Side-chain replacements in a minibinder against a Pseudoalteromonas HPt protein

The target was an HPt (histidine phosphotransfer) domain-containing protein from Pseudoalteromonas, possibly a single domain of it. Its site was mostly helical, with aliphatic side chains and a cluster of serines set among charged residues, most of them acidic.

Target sequence: MINQATFSQLQQDVGEQLAIQLLEVYLTESLELIKKLDIDSPQDVLEITAHSLKSSSRSYGALELASLCEKIEHQVKIGGVNAEVSTLITDVHAQSLVTFSHARELIDSTC

The 81-residue minibinder met this site with two helices. Starting sequence: SDDDRLEVRELFIRMFASTVRVIFENVARSLRKIIREARDGDDDDAEGRLRTLLRRIRKAFEILYRQFLDFLDFFWDDDDD

A model of the two together, with the target as the first chain:
Amino acid sequence: MINQATFSQLQQDVGEQLAIQLLEVYLTESLELIKKLDIDSPQDVLEITAHSLKSSSRSYGALELASLCEKIEHQVKIGGVNAEVSTLITDVHAQSLVTFSHARELIDSTC
Amino acid sequence: SDDDRLEVRELFIRMFASTVRVIFENVARSLRKIIREARDGDDDDAEGRLRTLLRRIRKAFEILYRQFLDFLDFFWDDDDD
């Protein structure tokens, strides 16, 4: 889910129109990035992808998604790709469906 | 693989470039509107609207700058090629 307080602050900071345009860029690119969070991906790809998604997700209020990405980055660094990372990857994909759907709804509602 | 790392880097660069583009387009549109309304006599406070635009540009640039620093810190030592 997109955190309302975080996204409202962004709208106040940069203006409502630009905030929505920025959210659309985030959604478009994150839909491709999330595919790289795959148990078969090399460890360094998982680290890079999780780091990138964590940072961008925080900016747009996707805080649950960012938290899962942070856990993936951390666990991969300390223990490599293991069962805990596999569970986190399943969780991050499930969360991304909810979050990206909400982002799309926000974008579409401001026609 | 090295192809996967390159692809992730390209996606990040594309996101950054798209962010720059939408900010620039928004600023240009906003500025043209302010200038037009001031010239046509429809706006008593063009200075105030310019100050608001400048504040918003600064905030948008702070977002870009943070994204760029994250990119450099993580991808700086990429010597694979």
């Amino acid at each position: 889910m997109i955190n309302q307080a975080t996204f409202s602050q962004l709208q106040q900071d940069v203006g409502e129109q630009l905030a929505i345009q920025l959210l659309e860029v985030y959604l478009t690119e994150s839909l491709e990035l999330i595919k790289k969070l795959d148990i078969d991906s090399p460890q360094d790809v998982l680290e890079i992808t999780a780091h990138s998604l964590k940072s961008s997700s925080r900016s747009y209020g996707a805080l649950e998604l960012a938290s899962l990405c942070e856990k993936i980055e951390h666990q991969v660094k300390i223990g490599g790709v293991n069962a805990e990372v596999s569970t986190l990857i399943t969780d991050v994909h499930a969360q991304s469906l909810v979050t990206f759907s909400h982002a799309r709804e926000l974008i579409d509602s401001t026609c | 693989s090295d192809d996967d790392r390159l692809e992730v880097r390209e996606l990040f660069i594309r996101m950054f470039a798209s962010t720059v583009r939408v900010i620039f387009e928004n600023v240009a549109r906003s500025l043209r509107k302010i200038i037009r309304e001031a010239r046509d006599g429809d706006d008593d406070d063009a200075e105030g609207r310019l100050r608001t635009l400048l504040r918003r540009i600064r905030k948008a640039f702070e977002i870009l700058y943070r994204q760029f620093l994250d990119f450099l810190d993580f991808f700086w030592d990429d010597d694979d090629d």

All structures and outcomes described here were computed from models of the interface, and none was measured. Each step was made on the best design so far, called the working design, and compared with it.

Step 1 introduced Val8Ile and Lys59Glu: predicted binding held steady. On the binder's first helix, Val8 had rested against target Lys36 and Ile48, whereas Ile8 met target Val45. On the second helix, Glu59 stayed against target Asp13, bringing two negative charges together without an evident net cost. Neither replacement was kept.

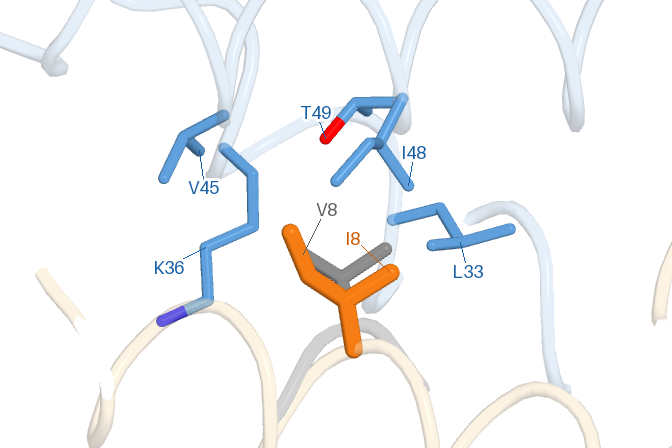
Val8Ile near target Lys36, Val45 and Ile48, with the old side chain in gray, the new one in orange and target residues in blue. These views use one predicted model apiece and draw its polar contacts as dashes; a bond that most other predictions lack is treated as absent in the text.

With Leu11Met, Val22Pro and Lys59Asp in step 2, the complex was predicted to form less readily. Met11 retained leucine's contacts with target Glu32 and Leu33 and added Lys36. Position 22 shifted from target Val25 to Gln21, and Asp59 placed a like charge beside target Asp13. Proline lacks the amide hydrogen that a helix uses, making it a plausible but unisolated cause. The set was discarded.

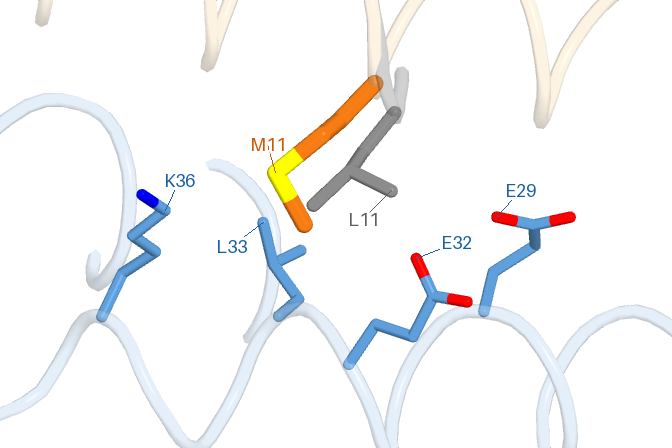
Leu11Met beside target Glu29, Glu32, Leu33 and Lys36.

In step 3, Asn26Phe and Phe74Leu were expected to leave affinity intact. Phe26, on the first helix, touched target Gln17 as well as Leu18, which asparagine had already reached. Leu74, on the second, kept target Ile48 and His51 but lost Glu47. The effects may have been small or may have cancelled, and the working design stood.

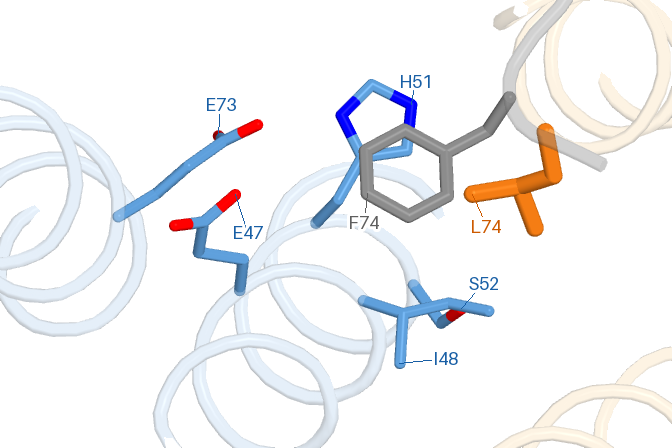
Phe74Leu with target Glu47, Ile48 and His51.

Arg5Gln, Arg14Asn and Ala60Lys, in step 4, amounted to a large predicted loss for binding. Gln5 made a hydrogen bond to target Asp44 in place of a salt bridge and no longer touched target Ile48. Asn14 gave up salt bridges to target Glu29 and Glu32. Where Ala60 had only grazed target Val14 and Leu18, Lys60 pressed against target Val14 and Leu22 and hydrogen-bonded to Ser59. Lost charge pairing or a charge among aliphatic residues could explain the result, and nothing was retained.

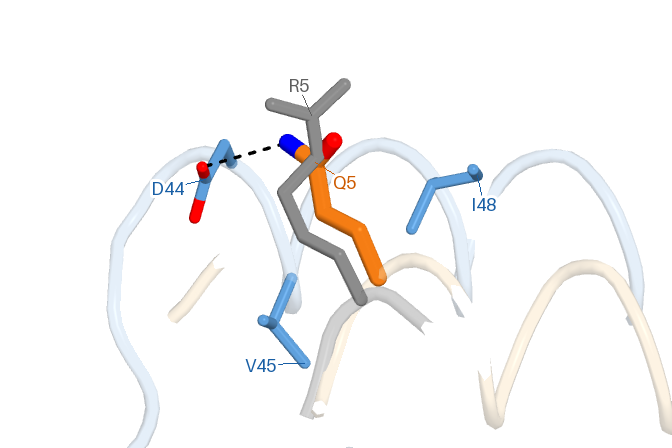
Arg5Gln next to target Asp44, Val45 and Ile48.

The modelled effect of Glu7Arg and Phe74Lys in step 5 was to leave binding as it was. Reversing the charge at position 7 moved its salt bridge from target Lys36 to Glu32. Lys74 preserved the ring's contacts with target Glu47, Ile48 and His51 and paired with Glu47, although it lay near target Lys77. Having both charges nearby may have made these positions adaptable. The starting design remained in place.

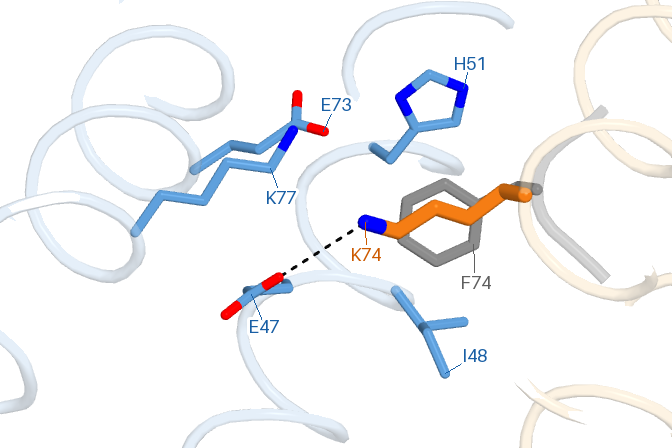
Phe74Lys among target Glu47, Ile48, His51 and Lys77.

Step 6 introduced Phe12Met and Phe74His: predicted binding improved. Phe12 had scarcely reached target Ser52, while the flexible Met12 settled against both Leu33 and Ser52 of the target. His74 kept only target His51. Elsewhere, binder Gln67 and Asp70 gained hydrogen bonds to target Ser59 and His51, respectively, and binder Val22 left target Val25. Better packing and the added polar contacts may both have helped, though neither replacement was tested alone. Both entered the working design.

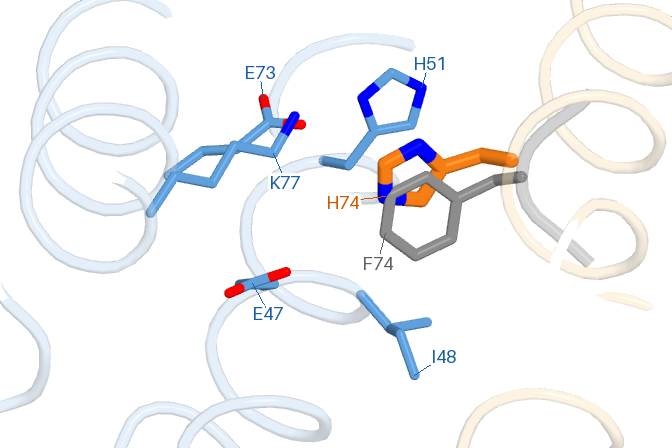
Phe74His among target Glu47, Ile48, His51 and Glu73.

With Val22Ala, Arg56Asn and Leu64Ala in step 7, the complex was predicted to form far less readily. Val22 had been lying against target Gln21, and Arg56 against target Val14 and Gly15. Leu64 had no consistent target contact and may have supported the binder's own fold. The variant could not be placed reliably on the target, so its contacts were unknown, and it was dropped.

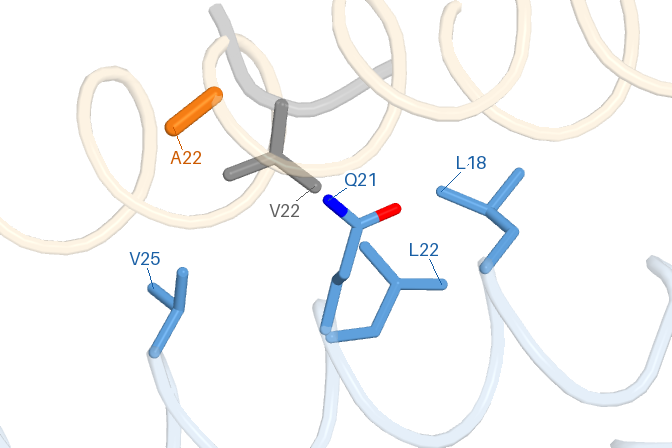
Val22Ala, laid onto the earlier design's pose, near target Leu18, Gln21, Leu22 and Val25.

In step 8, Ile23Glu, Arg56Lys and Phe75Met were expected to lower affinity sharply. Ile23 had touched target Leu18, Arg56 target Val14 and Gly15, and Phe75 target Ile48. A carboxylate would be a poor partner for leucine, and lysine lacks arginine's broad, flat end, but the model gave no trustworthy arrangement with which to check either idea. None was carried forward.

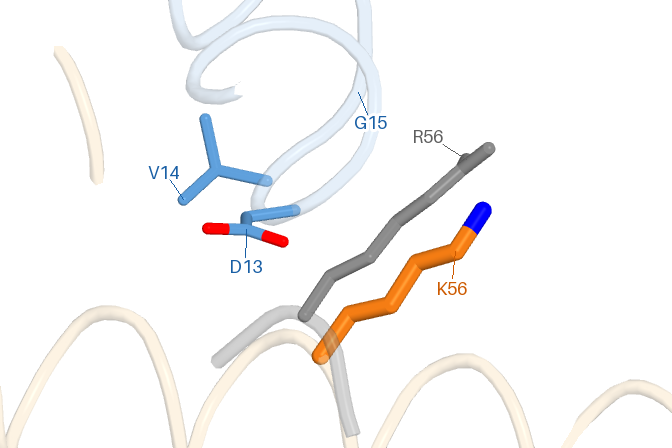
Arg56Lys, laid onto the earlier design's pose, near target Asp13, Val14 and Gly15.

Leu11Phe, Val22Phe and Arg56Gly, in step 9, came out as a large computed loss for binding. Phe11 held the same target residues as leucine, Glu32 and Leu33, and Phe22 added target Val25 to Gln21. Gly56 merely brushed target Asp13 and Val14, giving up arginine's packing, and glycine also tends to destabilize helices. This third rejected set involving Arg56 suggested that the residue mattered, without isolating it.

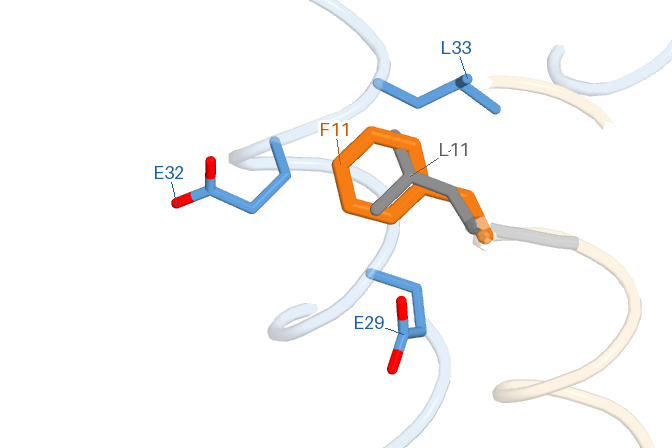
Leu11Phe facing target Glu29, Glu32 and Leu33.

The modelled effect of Glu7Asp, Arg29Thr and Ala60Arg in step 10 was to weaken binding greatly. Asp7 kept the salt bridge to target Lys36 but lost the packing against it, and Thr29 lost arginine's faint contacts with target Gln17 and Gln21. Arg60 touched target Val14, as alanine did in the working design, while binder Arg56 lost target Gly15. As in step 4, a long cation at position 60 may have suited its nonpolar surroundings poorly. The set was not kept.

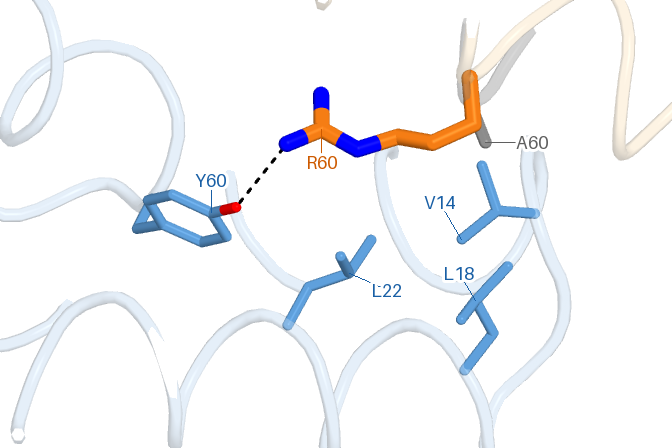
Ala60Arg with target Val14, Leu18, Leu22 and Tyr60.

Step 11 introduced Arg29His and Gln67Tyr: predicted binding stayed level. His29 made no lasting target contact. Tyr67 exchanged glutamine's hydrogen bond to target Ser59 for packing across target Ser55, Ser56, Ser59 and Tyr60. The wider contact may simply have offset the lost bond, and the working design was unchanged.

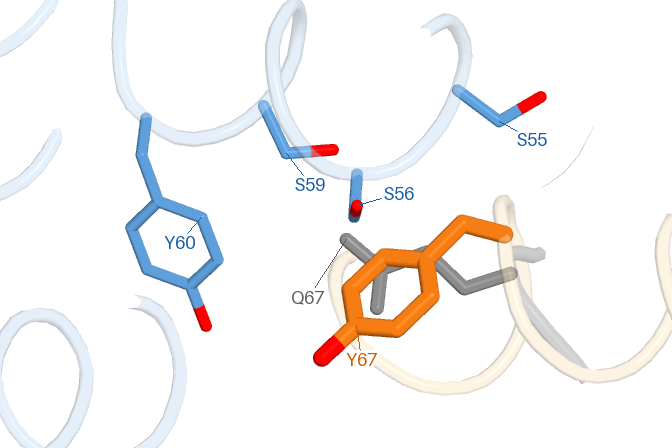
Gln67Tyr beside target Ser55, Ser56, Ser59 and Tyr60.

With Arg5Tyr, Met12Arg and Arg29Leu in step 12, the complex was predicted to form about as readily. Tyr5 added target Asp44 to arginine's contact with Ile48, Arg12 kept target Ser52 but lost Leu33, and Leu29 found no steady partner. Binder Arg14 lost its salt bridge to target Glu29, while binder Val22 regained target Val25. Methionine thus appeared dispensable at position 12 in this combination, which was not adopted.

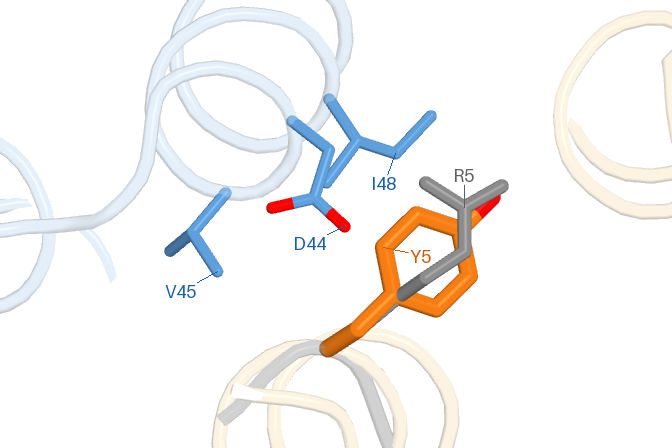
Arg5Tyr next to target Asp44, Val45 and Ile48.

In step 13, Asp4Glu and Val8Met were expected to lower affinity. Asp4 had formed a salt bridge with target Lys36 and touched Val45, whereas Glu4 met only target Pro42. Met8 kept target Ile48 and reached Leu33 and Thr49, but also left Lys36. Withdrawal from that target lysine was a plausible cause, and the pair was set aside.

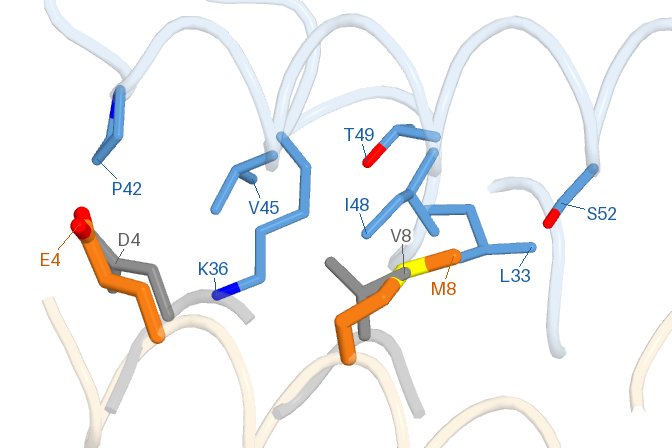
Val8Met and Asp4Glu with target Leu33, Lys36, Pro42, Val45, Ile48 and Thr49.

Ile63Leu and Phe75Ile, in step 14, made little difference to computed binding. Position 63 only skimmed the target near Ser59 with either side chain, and Ile75 lost phenylalanine's contact with target Ile48. Binder Met12 also lost target Leu33, and binder Gln67 its hydrogen bond, suggesting that none of these contacts was essential. Neither replacement was retained.

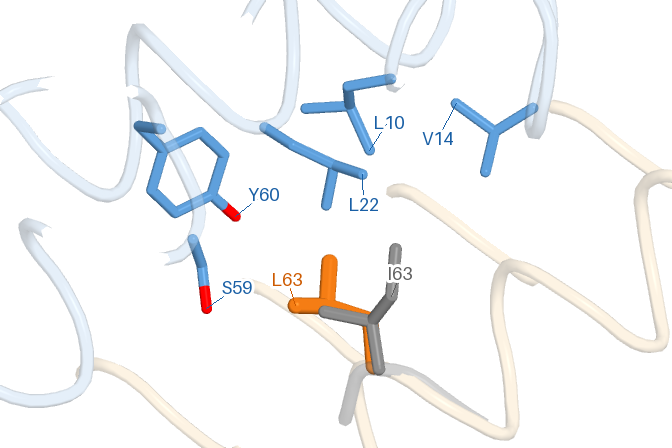
Ile63Leu near target Leu10, Val14, Leu22, Ser59 and Tyr60.

The modelled effect of Leu11Arg, His74Leu and Phe75Leu in step 15 was to leave binding about the same. Arg11 still lay against target Glu32 and Leu33 and added a salt bridge to Glu29. Leu74 touched target Ile48 as well as His51, while Leu75 lost Ile48. Both hydrogen bonds gained in step 6 disappeared, perhaps balancing the new contacts. The working design stayed as it was.

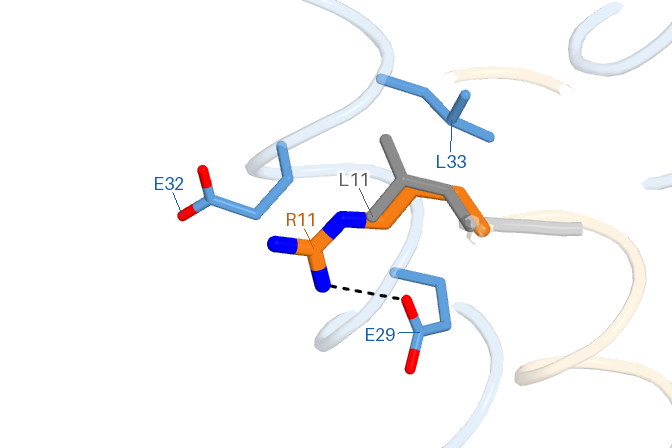
Leu11Arg facing target Glu29, Glu32 and Leu33.

Step 16 introduced Leu11Ile, Asn26Tyr and Glu37Leu: predicted binding improved. Ile11 added target Glu29 to Glu32 and Leu33. Tyr26 covered target Gln17 as well as Leu18, although binder Ile23 lost its contact with the latter. Position 37 had no steady target contact before or after, so contacts could not explain any part it played. Broader packing may have helped, but Phe26 had made the same contacts as Tyr26 without a net gain in step 3, and no single replacement could be credited. All three were kept.

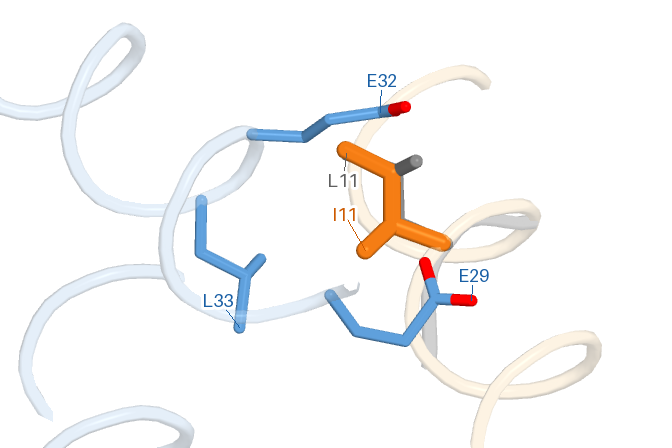
Leu11Ile facing target Glu29, Glu32 and Leu33.

The best design overall therefore carried Leu11Ile, Phe12Met, Asn26Tyr, Glu37Leu and Phe74His. Its interface was modelled with confidence, and it was predicted to bind better than the starting design.

Final sequence: SDDDRLEVREIMIRMFASTVRVIFEYVARSLRKIIRLARDGDDDDAEGRLRTLLRRIRKAFEILYRQFLDFLDHFWDDDDD

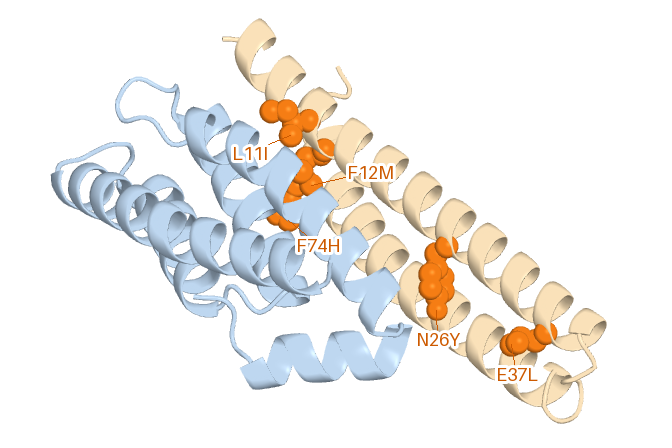
The whole final complex, with the target in pale blue, the binder in pale orange and the side chains that differ from the start as orange spheres.

On the binder's first helix, the predictions favored complementary charges around a nonpolar center. Asp4 and Glu7 paired with target Lys36, Arg5 with target Asp44, and Arg14 with target Glu29 and Glu32. Medium-sized hydrophobic side chains at binder positions 8, 11 and 12 covered the area around target Leu33 and Ile48, and Tyr26 lay over target Gln17 and Leu18. On the second helix, they favored Arg56 against target Val14 and Gly15, a small residue at position 60, and polar residues at 67, 70 and 74 facing target His51, Ser55 and Ser59, although 67 and 74 accepted other chemistry. They disfavored replacing Arg56 or Val22, placing a long cation at position 60, and lengthening positions 4 and 8 together, with weaker evidence against an acid at position 23 or the loss of Arg14. Each of these preferences was inferred from replacements made in combination.